The target is a bacterial DUF3791 domain-containing protein.

Target sequence: MMTDEKIKNSSELEFAVFCIENVAAKLGVDAERVYQAFTEQSDILNGYIVPEYEVLHTQSREYIVDDLLDLMKERGVEV

Starting binder sequence: SNMSPEQEKEAEELIEAILKWTGKESPERQRRQLEEARADPYAFLQRGIQYYYVGKHMGFDPEEVEEVKEAVERFAAQ

A model of the two together, with the target as the first chain:
Amino acid sequence: MMTDEKIKNSSELEFAVFCIENVAAKLGVDAERVYQAFTEQSDILNGYIVPEYEVLHTQSREYIVDDLLDLMKERGVEV
Amino acid sequence: SNMSPEQEKEAEELIEAILKWTGKESPERQRRQLEEARADPYAFLQRGIQYYYVGKHMGFDPEEVEEVKEAVERFAAQ
């Protein structure tokens, strides 16, 4: 059985993939483009999605996607 | 099914690696993931690739990252 910390990090991983896939679907682009936007063009993955997991993952898919799109616009990230 | 027996075997191994890695392993989740792979093998492969990239970027254990990568490569080779 995984430790509590490893289980939490694994939930954060699953959530991050969920975010990337759903933003990619909303924008009609490949998931790799969104991955690069979140990790190369910005620090959205490790600087926002992961640290805000506990609050953000409780929200609806629509809310999460719109929140991330707004953040991308604020930081000048485009895909 | 849109998969051969060989593709199904490799899909099962990739699913096992991901579910073990995310701590969500169960017979029900494995069955559901396999059904998704049968329905759309390309989308299934793409999700596996994202697990590899994101897990590596988040600094997960290199041996676990390699296990997922190898499972993705084996499935893709089918």

All structures and binding effects described here are computed, and however plausible, none has been measured.

## Variant 1

Mutating binder tyrosine 53 to phenylalanine and phenylalanine 60 to threonine leaves predicted binding about the same. Position 53, in helix 3, still lies against target Tyr35 without its hydroxyl. In the following loop, Phe60 covers target Asn9, Ser10 and Leu13, whereas threonine only grazes Asn9. Binder Arg47 also stops packing against target Glu21. The contacts do not explain why these losses are tolerated, and the starting design remains the incumbent.

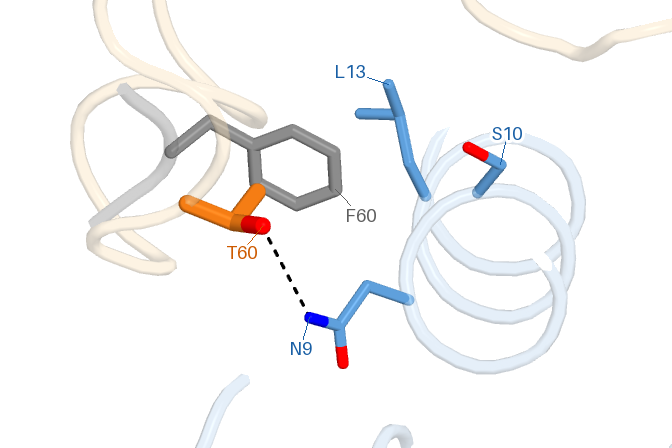
Phenylalanine 60 to threonine near target Asn9, Ser10 and Leu13, with the old side chain gray, the new one orange and target residues blue. Throughout, dashed lines are the polar contacts of just the one model drawn; a bond that most other predictions lack is treated as absent in the text.

## Variant 2

Changing tyrosine 51 to phenylalanine and tyrosine 53 to isoleucine gives a poorer predicted binder. Both helix 3 positions stay engaged: Phe51 keeps target Leu13 and Val17 and adds Glu14, while Ile53 still meets target Tyr35. The cost may lie in the missing hydroxyl at 51 or the missing ring at 53, but the pair cannot be separated.

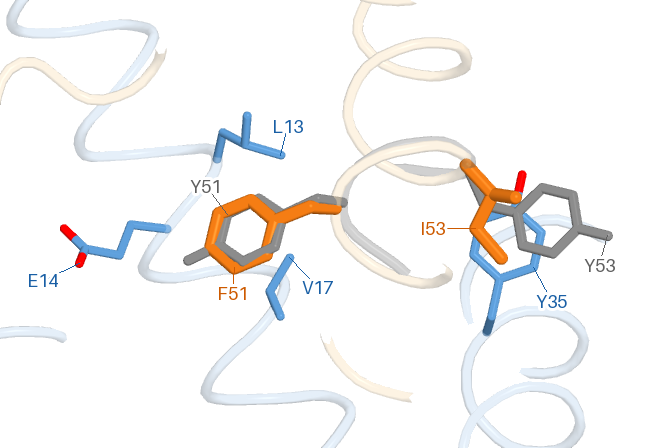
Tyrosine 51 to phenylalanine and tyrosine 53 to isoleucine, with target Leu13, Glu14, Val17 and Tyr35.

## Variant 3

With glycine 55 to alanine and methionine 58 to leucine, both in helix 3, predicted binding is stronger. The alanine methyl rests on target Leu13, which glycine hardly reaches. Met58 lies against target Glu12, Leu13 and Val50, whereas leucine only brushes Leu13, Asn46 and Val50. Packing is also lost between binder Lys24 and target Glu14, and between binder Phe60 and target Ser10.

Since contacts thin out, the gain may come from a steadier helix or a less flexible side chain at 58. Both mutations enter the incumbent.

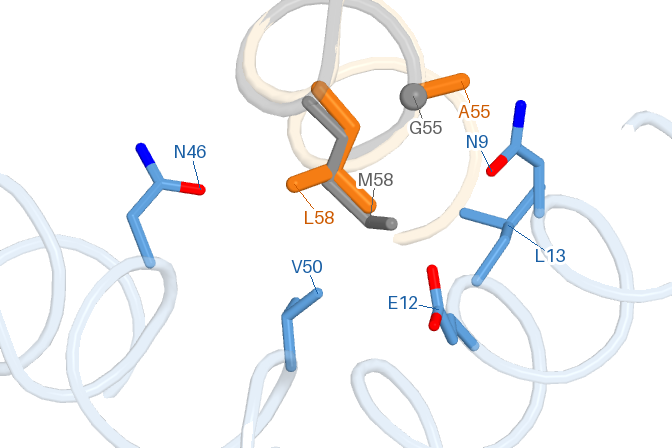
Methionine 58 to leucine and glycine 55 to alanine, with target Asn9, Glu12, Leu13, Asn46 and Val50.

## Variant 4

Tyrosine 51 to arginine, together with phenylalanine 60 to tryptophan, makes predicted binding far weaker. In the incumbent, both rings lie on target Leu13, with Tyr51 also meeting target Val17 and Phe60 target Asn9. The variant cannot be placed reliably on the target. A charge on this nonpolar patch, a larger ring in the loop, or both could be responsible.

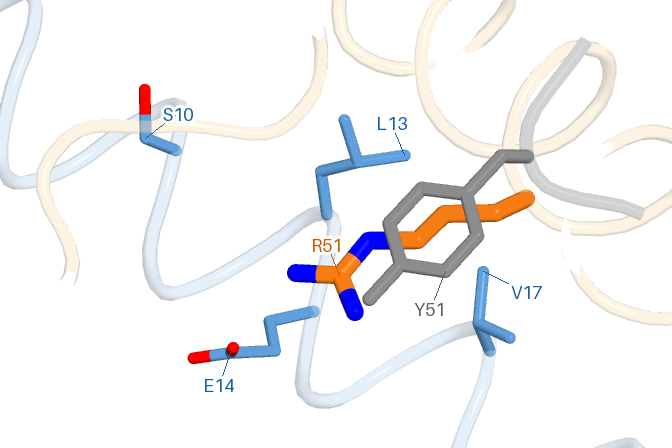
Tyrosine 51 to arginine, overlaid on the incumbent's pose, with target Ser10, Leu13, Glu14 and Val17.

## Variant 5

The variant carrying arginine 47 to lysine and glutamine 50 to asparagine is a much poorer predicted binder. From helix 3, Arg47 packs against target Glu21 and forms a salt bridge with it, while Gln50 meets target Ile20 and Ala31. Each replacement keeps the general chemistry but shortens the reach. That may matter, although the modelled complex is too uncertain to show the new contacts.

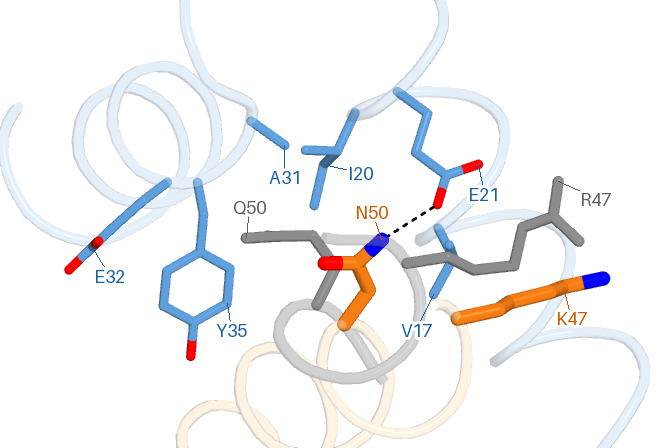
Glutamine 50 to asparagine and arginine 47 to lysine, with target residues including Ile20, Glu21 and Ala31.

## Variant 6

After mutation of alanine 55 to valine and histidine 57 to threonine, predicted binding is much weaker. Binder Ala55 sits on target Leu13, and His57 lies against target Thr39 and Leu45 while hydrogen bonding to Asn46. No dependable binding mode emerges for the variant. Both new residues are beta-branched, which may unsettle helix 3, and threonine is probably too short to span histidine's partners.

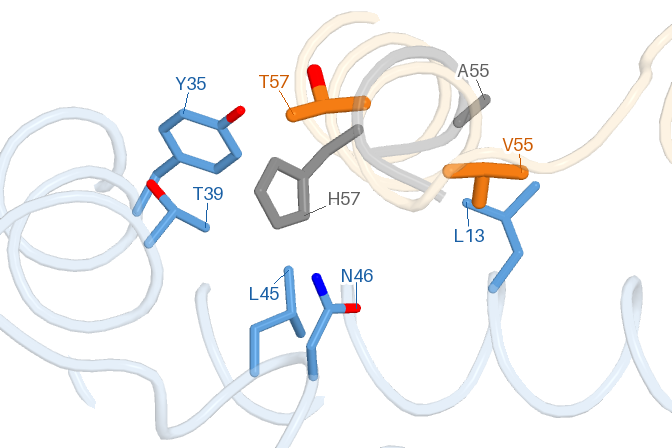
Histidine 57 to threonine and alanine 55 to valine, overlaid on the incumbent's pose, with target Leu13, Tyr35, Thr39, Leu45 and Asn46.

## Variant 7

Combining tyrosine 42 to arginine with valine 54 to isoleucine yields a far poorer predicted binder. Within helix 3, Tyr42 only skims target Asp30, but Val54 nestles among target Leu13, Val17 and Tyr35. An extra carbon could overfill that site. The variant's placement is uncertain, however, and a cost from the arginine cannot be excluded.

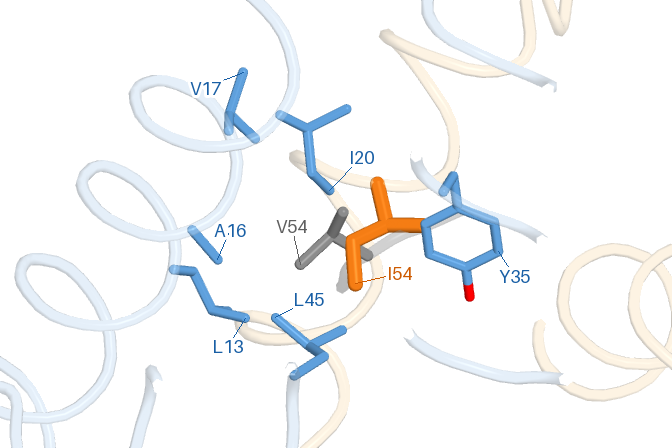
Valine 54 to isoleucine, with target Leu13, Ala16, Val17, Ile20, Tyr35 and Leu45.

## Variant 8

With alanine 55 to leucine and phenylalanine 60 to leucine, predicted binding is far weaker. Both original residues contact target Leu13, and Phe60 also reaches target Asn9. No trustworthy complex is obtained. Because the binder tolerates losing the Phe60 ring in variant 1, crowding at 55 is the likelier cause, consistent with the valine in variant 6.

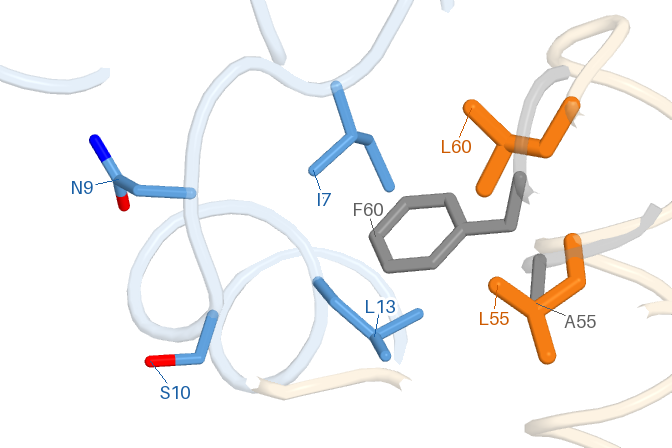
Phenylalanine 60 to leucine and alanine 55 to leucine, with target Ile7, Asn9, Ser10 and Leu13.

## Variant 9

Mutating glutamine 50 to glutamate and tyrosine 51 to tryptophan produces a much poorer predicted binder. The original pair covers a nonpolar stretch of the target, Gln50 at Ile20 and Ala31, and Tyr51 at Leu13 and Val17. The new contacts cannot be assigned with confidence. Burying a carboxylate there would plausibly be costly, and tryptophan may not fit the space that tyrosine occupies.

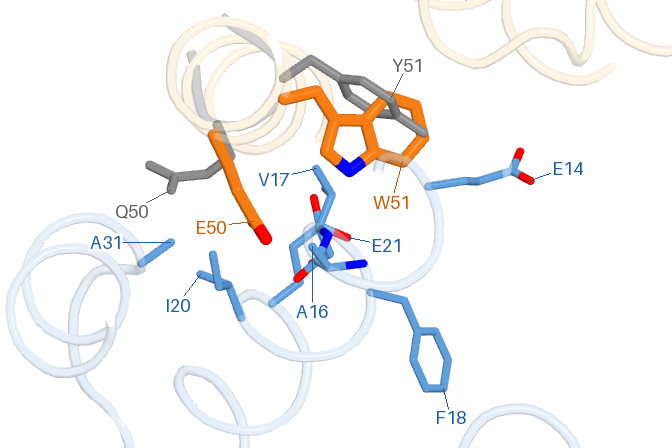
Glutamine 50 to glutamate and tyrosine 51 to tryptophan, overlaid on the incumbent's pose, with target residues including Val17, Ile20, Glu21 and Ala31.

## Variant 10

Changing tryptophan 21 to leucine and returning alanine 55 to glycine gives a better predicted binder. In helix 1, Leu21 keeps tryptophan's contact with target Leu13 but not its backbone hydrogen bond to target Ser10. Gly55 again scarcely reaches Leu13. Elsewhere, binder Lys24 gains a hydrogen bond to target Ser11 and packing against Glu14, and binder Tyr42 gains a hydrogen bond to target Asp30.

The smaller side chains may let the binder settle into these interactions. Both mutations are carried forward alongside Leu58, so alanine at 55 is evidently dispensable in this setting.

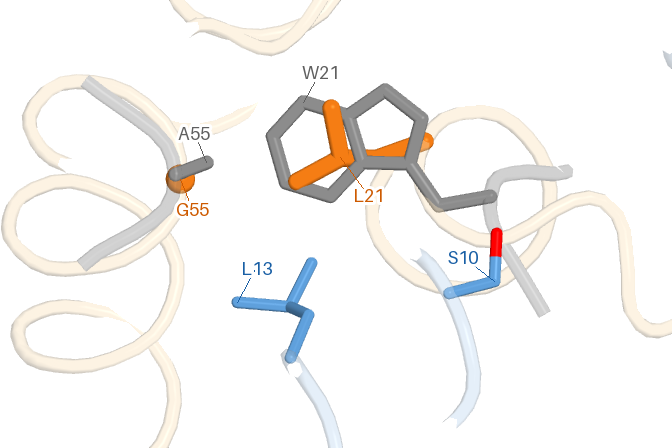
Tryptophan 21 to leucine and alanine 55 to glycine, with target Ser10 and Leu13.

## Variant 11

Lysine 24 to glutamine plus histidine 57 to tyrosine leaves predicted binding much weaker. From its loop, Lys24 contacts target Ser10, hydrogen bonds to Ser11 and forms a salt bridge with Glu14; glutamine offers only a hydrogen bond to Glu14. Tyr57 lies against target Thr39, Leu45 and Asn46 but lacks histidine's hydrogen bond to Asn46. The bond from binder Tyr42 to target Asp30 also disappears. These polar losses may together explain the result.

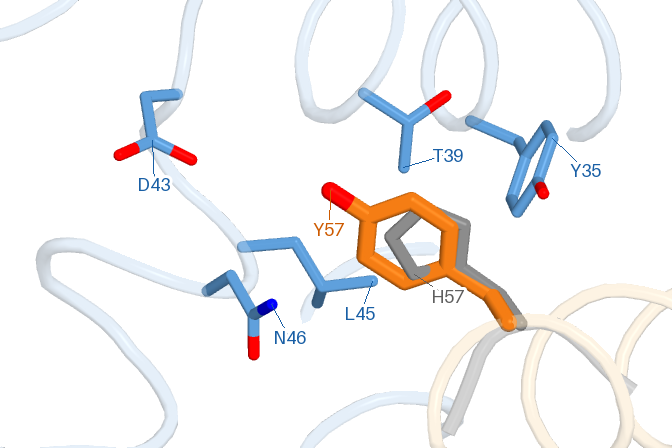
Histidine 57 to tyrosine, with target Tyr35, Thr39, Asp43, Leu45 and Asn46.

## Variant 12

The variant with binder lysine 9 to glutamate and arginine 47 to lysine is a far poorer predicted binder. Position 9, in helix 1, has no persistent target contact in either form. Lys47 still touches target Glu21 but loses the salt bridge, and binder Tyr42 no longer bonds to target Asp30. Arginine's broad guanidinium group probably suits Glu21 better, though the charge reversal at 9 may also act indirectly.

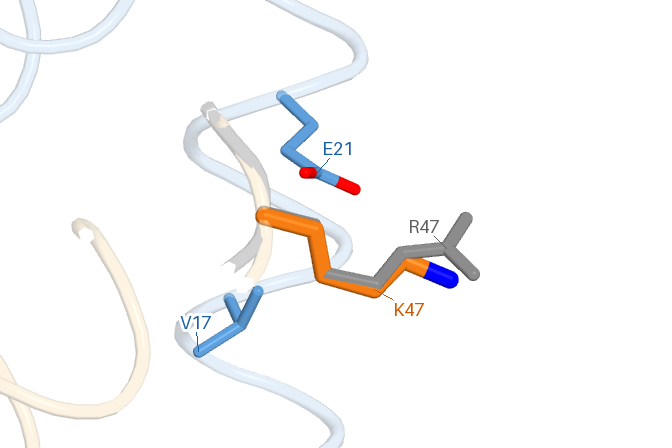
Arginine 47 to lysine, with target Val17 and Glu21.

## Variant 13

On mutating threonine 22 to tryptophan and valine 54 to leucine, predicted binding becomes far weaker. Thr22, in helix 1, makes a backbone hydrogen bond to target Ser10, and Val54 fits between target Leu13, Val17 and Tyr35. The variant finds no well-defined position on the target. Added bulk at either site could hold the surfaces apart, and a size limit at 54 would agree with variant 7.

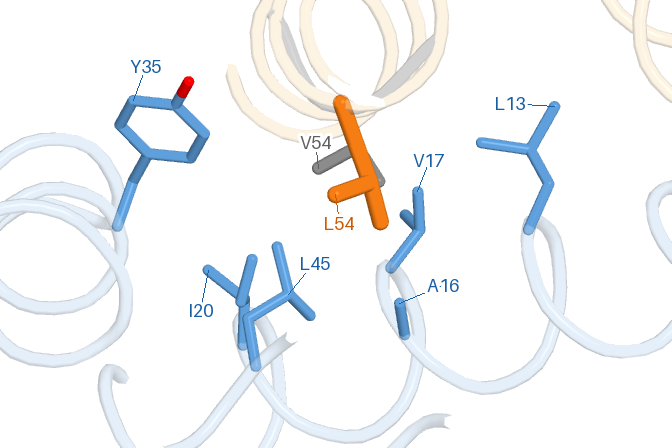
Valine 54 to leucine, overlaid on the incumbent's pose, with target residues including Leu13, Val17 and Tyr35.

## Variant 14

Pairing arginine 47 to lysine with tyrosine 53 to leucine results in weaker predicted binding. Leu53 preserves the contact with target Tyr35. Lys47 again meets target Glu21 without a salt bridge, and the hydrogen bond from binder Tyr42 to target Asp30 is again lost. The repetition points toward position 47, although removing the ring at 53 also accompanies a decline in variant 2.

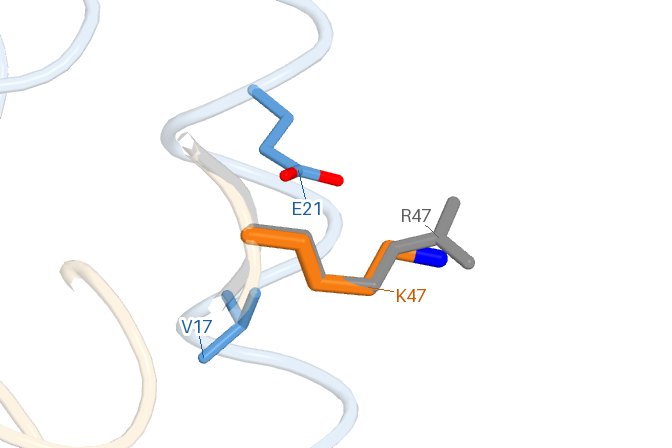
Arginine 47 to lysine beside target Val17 and Glu21.

## Variant 15

Arginine 47 to lysine, this time with glutamine 50 to phenylalanine, gives a much poorer predicted binder. In the incumbent, Arg47 pairs with target Glu21, and Gln50 lies against target Val17, Ile20 and Ala31. The variant's complex is too uncertain to interpret. Phenylalanine matches the nonpolar surroundings but may be too large, adding to the suspected cost of lysine.

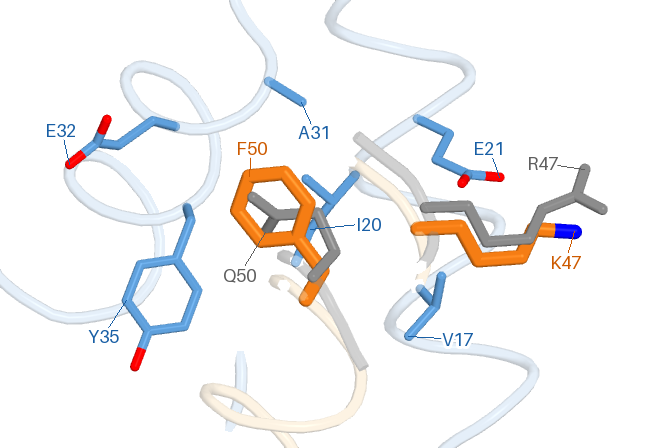
Glutamine 50 to phenylalanine and arginine 47 to lysine, with target Val17, Ile20, Glu21, Ala31, Glu32 and Tyr35.

## Variant 16

With binder lysine 20 to glycine and lysine 24 to asparagine, predicted binding is essentially unchanged, and the incumbent stays. Position 20, in helix 1, makes no lasting target contact before or after. Asn24 gives up lysine's contacts with target Ser10, Ser11 and Glu14, while binder Tyr51 gains a hydrogen bond to Glu14 that may compensate. Lys24 thus appears replaceable, which shifts suspicion in variant 11 toward position 57.

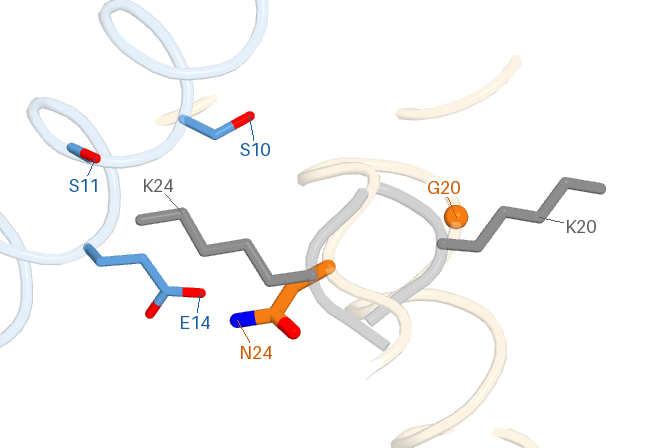
Lysine 24 to asparagine and lysine 20 to glycine, with target Ser10, Ser11 and Glu14.

## Variant 17

Mutating binder arginine 31 to glutamate and glutamine 50 to alanine makes predicted binding stronger. Position 31, in helix 2, has no stable target contact with either residue. Ala50 keeps target Val17 and Ile20 but releases target Ala31. Binder Gln46 now lies against target Asp30 and Ala31 and hydrogen bonds to the Ala31 backbone.

A small, helix-favoring residue at 50 may make room for Gln46, though an indirect effect of the glutamate remains possible. Both mutations are kept.

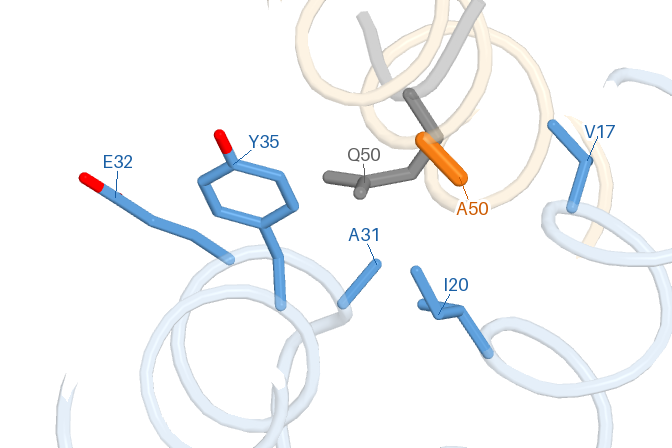
Glutamine 50 to alanine, with target Val17, Ile20, Ala31, Glu32 and Tyr35.

## Final design and target preferences

Variant 17 is the best design overall and a far better predicted binder than the start, with a confidently modelled interface. Its net mutations are tryptophan 21 to leucine, arginine 31 to glutamate, glutamine 50 to alanine and methionine 58 to leucine.

Final binder sequence: SNMSPEQEKEAEELIEAILKLTGKESPERQERQLEEARADPYAFLQRGIAYYYVGKHLGFDPEEVEEVKEAVERFAAQ

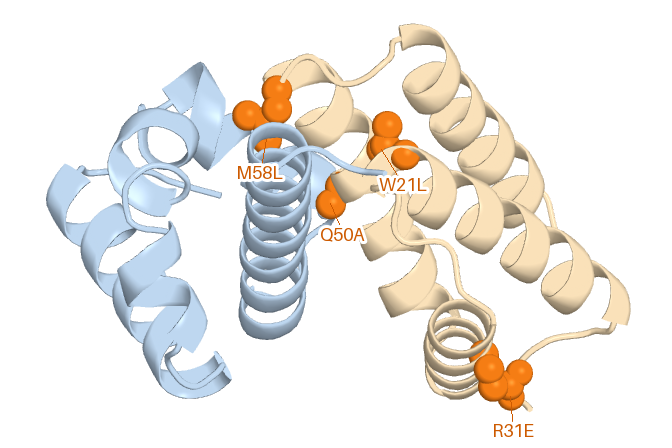
The final complex, with the target pale blue, the binder pale orange and side chains that differ from the start as orange spheres.

The predictions favor a binder whose helix 3 fits closely over target Leu13, Val17, Ile20 and Tyr35. Because every variant pairs two mutations, preferences at single positions are inferences. At the center, the favored binder residues are a small alanine at 50, tyrosine at 51, a compact valine at 54, and glycine or alanine at 55. An aromatic ring at 53 suits target Tyr35, while binder Leu21, Leu58 and Phe60 complete the nonpolar cover around target Leu13.

Around this core, the predictions favor specific polar partners: binder Arg47 for target Glu21, His57 for target Asn46 and Tyr35, Tyr42 for target Asp30, and Gln46 for the backbone of target Ala31. Binder Lys24 and Arg29 form salt bridges with target Glu14, although position 24, like 60, can tolerate a smaller polar residue.

The changes to avoid, as far as the predictions go, are larger side chains at 54 and 55, a bulky or acidic residue at 50, arginine or tryptophan at 51, and replacement of His57 or Arg47, the latter even by lysine.